# Mutating a minibinder against 6-carboxy-5,6,7,8-tetrahydropterin synthase

A helix-borne phenylalanine beside the N-terminal strand marks the binding site on the target, 6-carboxy-5,6,7,8-tetrahydropterin synthase from Bdellovibrionales. All structures and outcomes here are computed predictions, and none comes from an assay.

Target sequence: MNKTTLHLAKQNFKFSSAHFLIFDEKSAEMLHGHNYQVEVDIFCSSEDAIGGKGYFVDFNVLKKIIKDQCDIWDEHILLPQAHSDMKYQESANGKNYEITFRDRFYSFPINETIWLPIQNTSVENLSWLFAKSIFEKMKSLGVEKVRVSVEETRGQKASTEVS

Starting binder, 85 residues: GGFSLSLDLRGEGKPAAQFILDKDGYEEYIRVTAESDTPFTKQQIKNLLENLKKVVETYDAKELSEAAREEMLAELEKQLAALNQ

The two are predicted to dock like this:
Amino acid sequence: MNKTTLHLAKQNFKFSSAHFLIFDEKSAEMLHGHNYQVEVDIFCSSEDAIGGKGYFVDFNVLKKIIKDQCDIWDEHILLPQAHSDMKYQESANGKNYEITFRDRFYSFPINETIWLPIQNTSVENLSWLFAKSIFEKMKSLGVEKVRVSVEETRGQKASTEVS
Amino acid sequence: GGFSLSLDLRGEGKPAAQFILDKDGYEEYIRVTAESDTPFTKQQIKNLLENLKKVVETYDAKELSEAAREEMLAELEKQLAALNQ
């Protein structure tokens, strides 16, 4: 059986975002930021790439899909829309989200805030959402599976596969 | 600094081929790994080398200089020529 894996690790596959983890009913981190680094492994059938007239998927297309997803999250506040303690409304002037989380209040510009359909902004959940997003764009290119690794600091890394 | 090409066609135990295009040696790379349960045939190696030429030929000029591209293509042509002997 022939296997072909494309491994992409580029310095510009990164995003800088603010977030906080929620640990339990009484504790959560204070708001802070990370420089997240992304690596992607792409799994596709190599039958045509090695044994016939096939060719590799265009790396320029793959790089753009990955970079575009990084750019969506870059310079944004990432918040867990599915957590029941996260409540929000638009401000009277329509320019901010006014957010209540337990005894905390935040007001953030709408264009700097992203609500993610997850309960917690852990690297595990971020890698999963990232992987889902890029796989939806890559599967039409013949990609069978992706593995996305997200690292928030040295040694704090999670990887998720989507197929 | 700069881009480099490495090609490794080791087959000890399980045949494998690896092509690495990296920048600055350690910080970023694009890598292709092809593996087989059986030894690669001469035709399979030829197909792989020709596909790698296509990757190098079409790689974004903003990231790969013409000098580096020509050097990488020359190395791949050398490997193809050696295969046909």
């Amino acid at each position: 059986m022939n296997k072909t894996t494309l491994h992409l690790a580029k310095q510009n596959f990164k995003f800088s975002s603010a977030h906080f983890l929620i640990f339990d009913e009484k504790s959560a981190e204070m708001l802070h930021g990370h420089n997240y680094q992304v690596e992607v492994d792409i799994f596709c059938s190599s039958e045509d790439a090695i044994g016939g007239k096939g060719y590799f998927v265009d790396f320029n297309v793959l790089k753009k899909i990955i970079k575009d997803q990084c750019d969506i999250w870059d310079e944004h506040i990432l918040l867990p829309q599915a957590h029941s303690d996260m409540k929000y409304q638009e401000s009277a002037n329509g320019k901010n989200y006014e957010i209540t989380f337990r005894d905390r209040f935040y007001s953030f510009p709408i264009n700097e805030t992203i609500w993610l359909p997850i309960q917690n902004t852990s690297v595990e959940n971020l890698s999963w959402l990232f992987a889902k997003s890029i796989f939806e764009k890559m599967k039409s290119l013949g990609v069978e599976k992706v593995r996305v690794s997200v690292e928030e600091t040295r040694g704090q890394k999670a990887s998720t596969e989507v197929s | 600094g700069g881009f480099s090409l490495s090609l490794d066609l080791r087959g000890e135990g399980k045949p494998a081929a690896q092509f690495i295009l990296d920048k600055d040696g350690y910080e970023e790379y694009i890598r292709v790994t092809a593996e087989s349960d059986t030894p690669f045939t001469k035709q399979q190696i030829k197909n792989l080398l020709e596909n790698l030429k296509k990757v190098v030929e079409t790689y974004d000029a903003k990231e790969l200089s013409e000098a580096a591209r020509e050097e990488m293509l020359a190395e791949l042509e050398k490997q193809l020529a050696a295969l046909n002997q």

The binder's fourth strand pairs with the target's strand through backbone hydrogen bonds to K3, T5, H7 and A9. Binder I30, V32 and V55 (on the first helix) pack against that phenylalanine, target F59. Each mutant is built from and compared with the working design, the best so far.

## E27S

E27S leaves predicted binding essentially unchanged. On the fourth strand, the glutamate only grazes target A9 and Q11, and serine only grazes Q11, so little contact is at stake. The starting binder remains the working design.

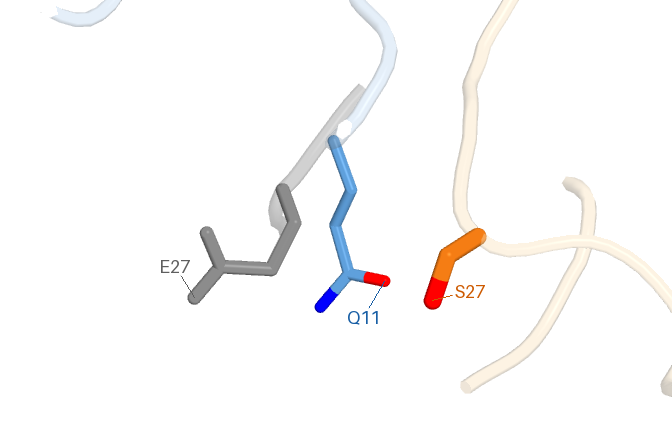
E27S near target Q11, with the old binder laid onto the new pose; in close-ups, old side chains are gray, new ones orange and target residues blue. Here and below, any dashes link polar atoms that lie close in one sampled model; a bond that most other predictions lack is treated as absent in the text.

## E35G

E35G is predicted to weaken binding and is dropped. E35, in the loop after the fourth strand, pairs its backbone with target K3, whereas the mutant cannot be placed reliably. Glycine could form the same bond, but its flexibility may fray this end of the pairing.

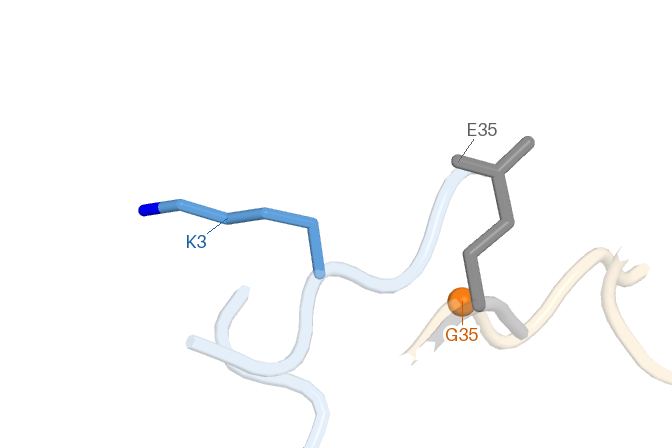
E35G with target K3.

## E27F

The E27F mutant underperforms in silico and is discarded. The glutamate's light contact with target A9 and Q11 gives way to an uncertain binding mode. Since serine is tolerated in this background, the bulky, nonpolar ring is a likelier cause than the lost charge.

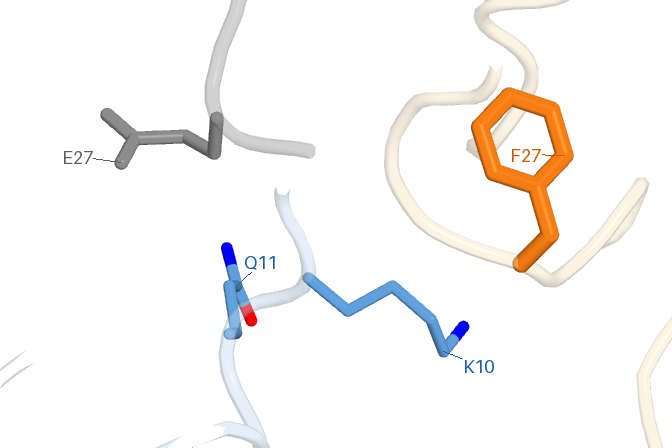
E27F laid onto the earlier design's pose, with target K10 and Q11.

## G11A

G11A is predicted to stabilize the complex greatly and becomes the working design. Neither residue at this second-strand position makes steady target contact, so the effect appears indirect: alanine may stiffen the binder's sheet.

Binder E27 gains a backbone pairing with target Q11, E28 a salt bridge to target K63, and N47 a hydrogen bond to the target's G51 backbone. Binder E28 stops packing on Q11, T33 loses its hydrogen bond to target H7, and E63 its salt bridge to target K10.

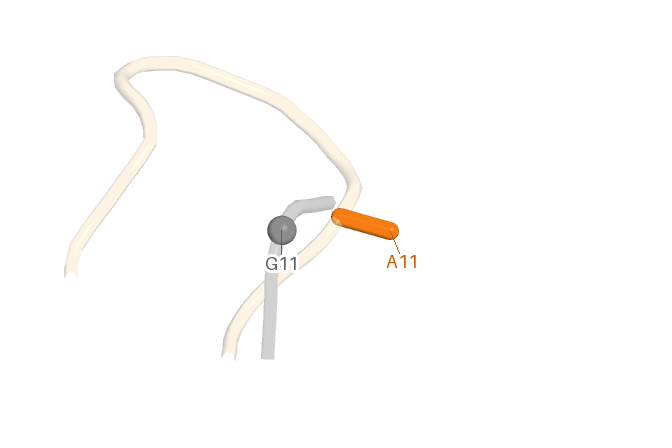
G11A, with no target residue close enough to draw.

## E27S in the G11A background

With A11 present, E27S is predicted to bind worse and is not kept. E27 now packs against target Q11 and pairs with its backbone, while serine merely brushes target A9, K10 and Q11. The longer side chain seems to matter once this end of the strand is engaged, which would explain why the same mutation is neutral in the starting binder.

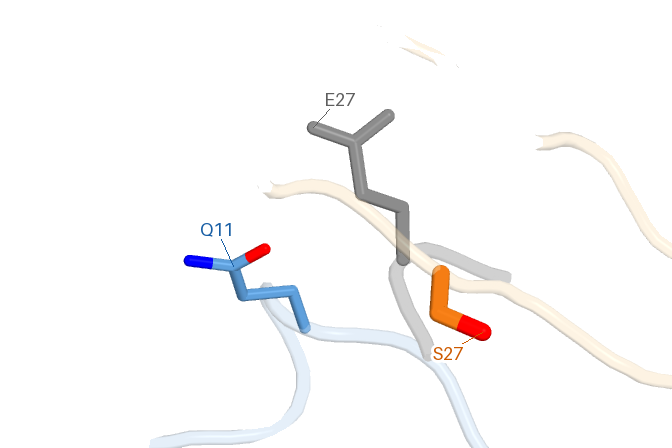
E27S with target Q11.

## A34K

A34K outperforms the working design in silico and is carried forward with G11A. Late in the fourth strand, alanine hardly reaches target K3, T4 and I50, whereas lysine forms a salt bridge with target E47. The binder also repositions: L48 gains packing on target F59 as V32 loses it, and N51 hydrogen-bonds to the target's V57 backbone. Both the charge pair and the new seating may contribute.

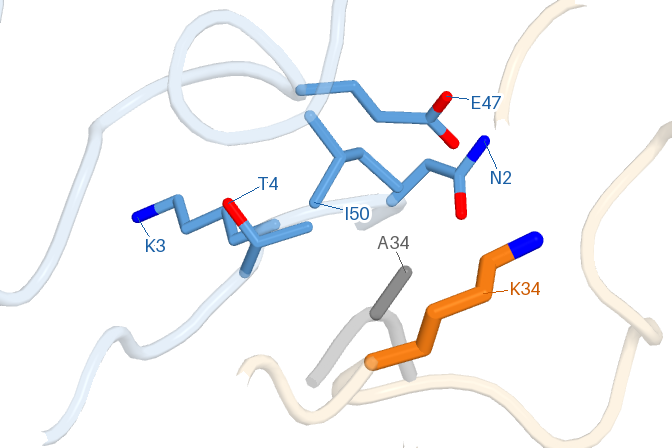
A34K with target N2, K3, T4, E47 and I50.

## F40L

F40L is predicted to destabilize the complex severely and is dropped. F40, in the loop before the first helix, packs against target I50, but leucine makes no steady contact. The binder shifts, and its L48 leaves target F59. Hydrophobicity alone seems insufficient, as the smaller side chain probably lacks the ring's reach.

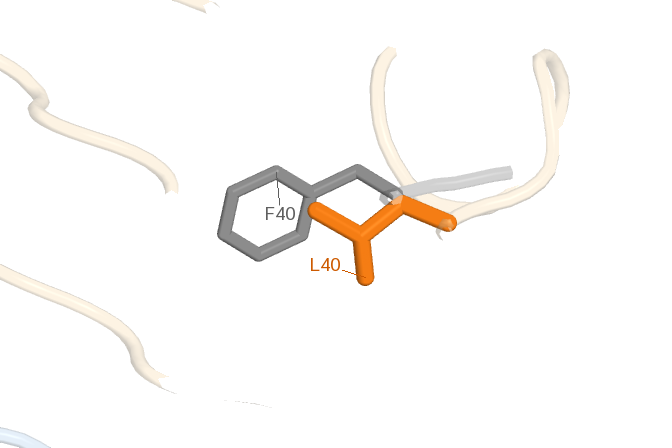
F40L, with the old binder laid onto the new pose and no target residue close enough to draw.

## Y26E

Predicted binding is about the same with Y26E, which is not adopted. The fourth-strand tyrosine hydrogen-bonds to target K10 and packs on Q11, while glutamate only skims K10. A new salt bridge from binder E63 to K10 may offset the loss.

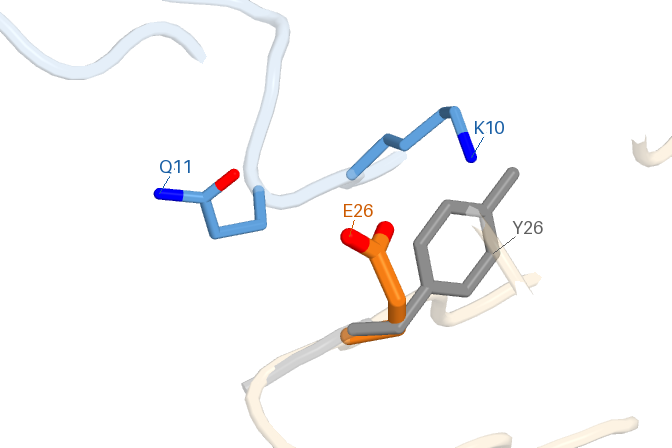
Y26E with target K10 and Q11.

## R31S

R31S performs on a par with the working design in silico, and arginine stays. Both residues pair with target H7 through the backbone, so the long, charged side chain appears dispensable at this strand position.

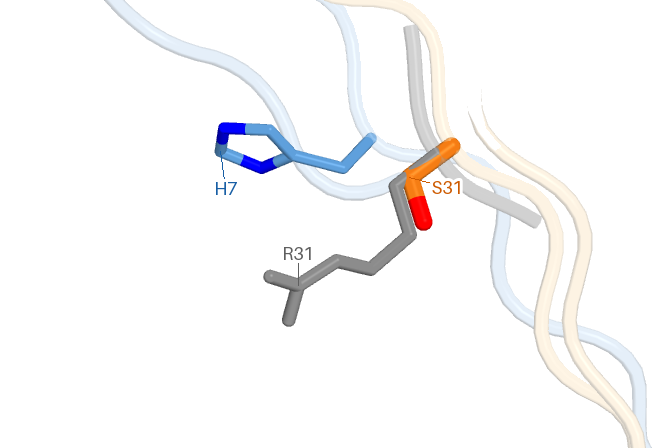
R31S with target H7.

## V32N

V32N is predicted to bind far worse and is discarded. Valine packs from the fourth strand against target T4, L6 and I50, whereas the mutant has no dependable binding mode. Asparagine probably costs twice over, placing a polar amide in a largely nonpolar patch and favoring strand geometry less.

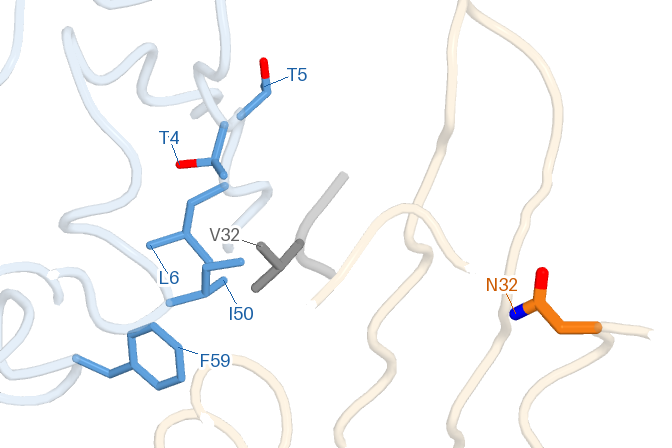
V32N laid onto the earlier design's pose, with target T4, T5, L6, I50 and F59.

## K54R

K54R neither strengthens nor weakens predicted binding appreciably and is not retained. Both residues hydrogen-bond to target N60 through their backbone on the first helix. Arginine adds a salt bridge to target D58, but the one between binder K34 and target E47 disappears, so the changes may cancel.

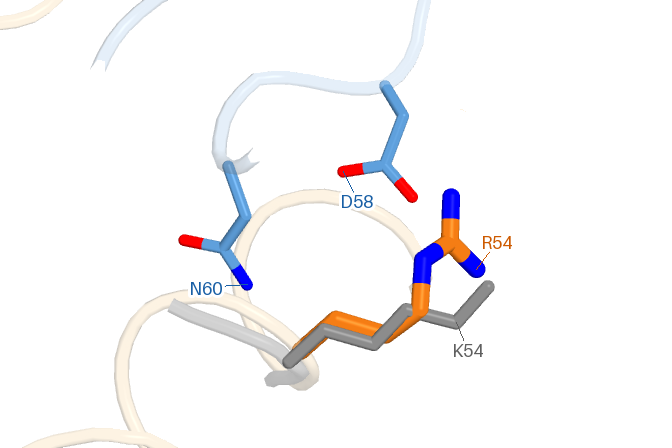
K54R with target D58 and N60.

## L48I

With L48I, the predicted stability of the complex holds steady, and leucine stays. Leucine packs from the first helix onto target F59, which isoleucine only grazes. Preserving size and hydrophobicity may be enough here.

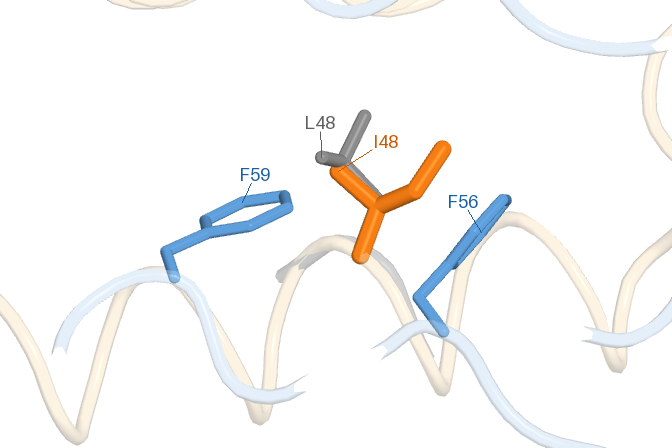
L48I with target F56 and F59.

## G25A

G25A underperforms by a wide margin in silico and is dropped. Glycine, in the loop entering the fourth strand, lightly touches target Q11, and alanine has no steady contact. Hydrogen bonds from the backbones of binder E27 and K54 to target Q11 and N60, respectively, are lost. The loop may need a conformation that glycine adopts more easily.

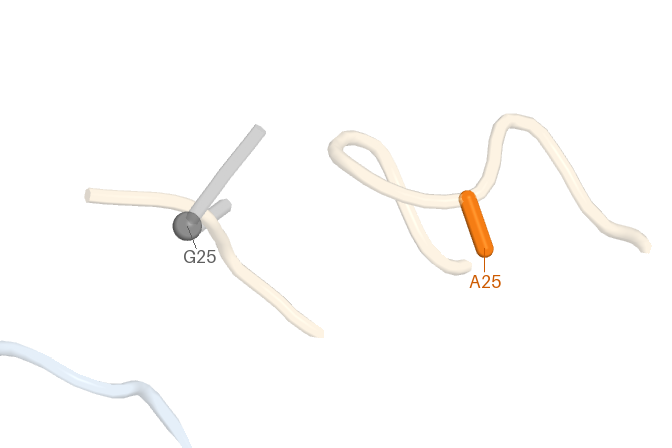
G25A, with the old binder laid onto the new pose and no target residue close enough to draw.

## L52Q

L52Q is predicted to weaken binding and is not kept. Leucine on the first helix packs against target F59, which glutamine scarcely reaches, and binder E28 loses its salt bridge to target K10. A polar amide probably suits the aromatic surface less well than leucine does.

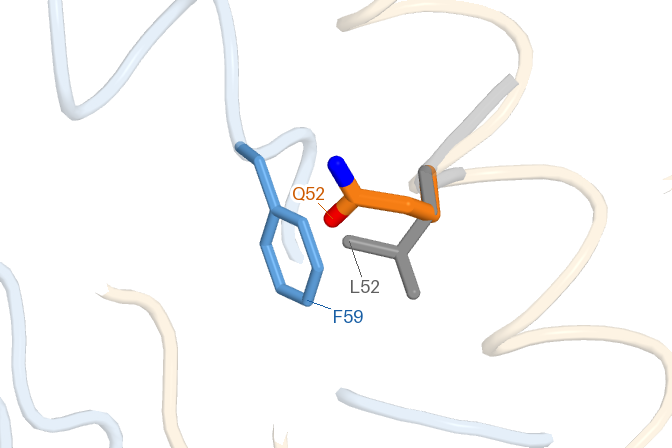
L52Q with target F59.

## E28P

The complex is predicted to be strongly destabilized by E28P, which is discarded. E28 packs on target K10 and forms salt bridges with K10 and K63, while the mutant's placement is uncertain. Proline removes the charge and probably distorts the fourth strand, and this mutant cannot separate those effects.

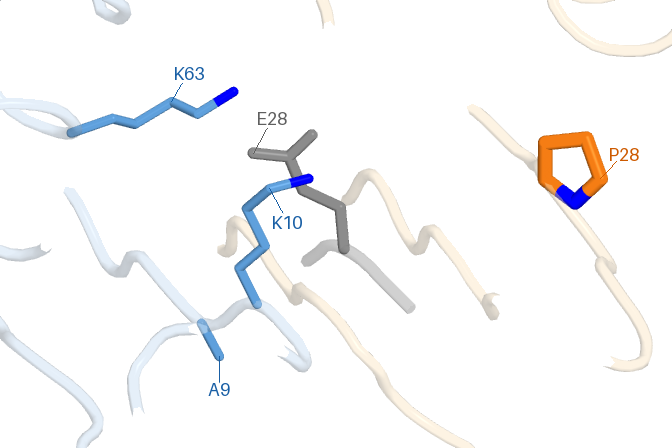
E28P laid onto the earlier design's pose, with target A9, K10 and K63.

## N47S

N47S is predicted to bind about as well as the working design and is not adopted. From the first helix, asparagine packs on target G51 and hydrogen-bonds to its backbone. Serine instead packs on target Y55 and bonds to the F56 backbone, while binder K34 loses its salt bridge. This target loop seems to offer alternative partners for a small polar residue.

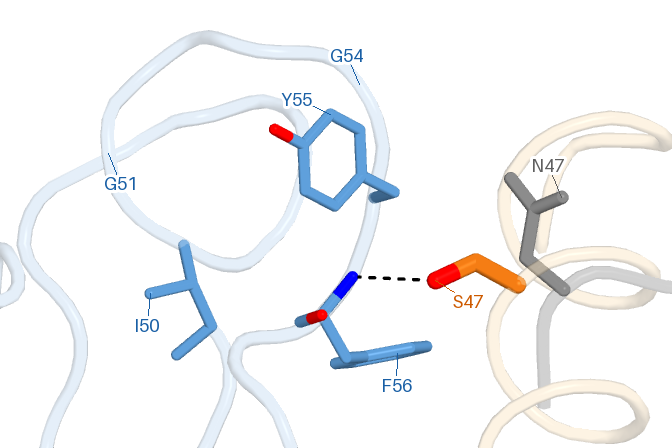
N47S with target I50, G51, G54, Y55 and F56.

## The final design

The best design, G11A/A34K, far outperforms the starting binder in silico, and its interface is predicted with confidence.

Final sequence: GGFSLSLDLRAEGKPAAQFILDKDGYEEYIRVTKESDTPFTKQQIKNLLENLKKVVETYDAKELSEAAREEMLAELEKQLAALNQ

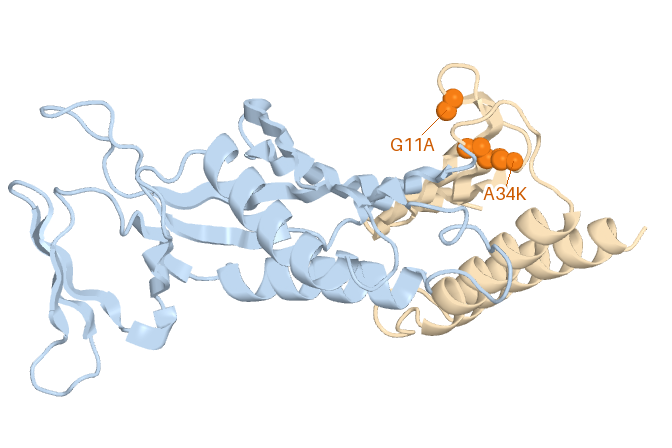
The whole final complex, with the target pale blue, the binder pale orange and side chains that differ from the start as orange spheres.

## What the target wants from a binder

The predictions favor a regular strand whose backbone, from binder positions 27 to 35, pairs with the target from Q11 to K3. Away from the target, they favor alanine over glycine at binder position 11.

Nonpolar side chains carry the modelled core. Binder V32 covers target L6 and I50, aromatic F40 meets I50, and I30, L48, L52 and V55 surround target F59. Around this core, the predictions favor complementary charges: binder E28 facing target K10 and K63, and binder K34 facing target E47. With A11 present, glutamate is preferred to serine at binder position 27.

Binder positions 26, 31, 47, 48 and 54 tolerate the substitutions tried, without predicted gain. The predictions argue against polar residues at 32 or 52, leucine at 40, phenylalanine at 27, proline at 28, glycine at 35 and alanine in place of G25.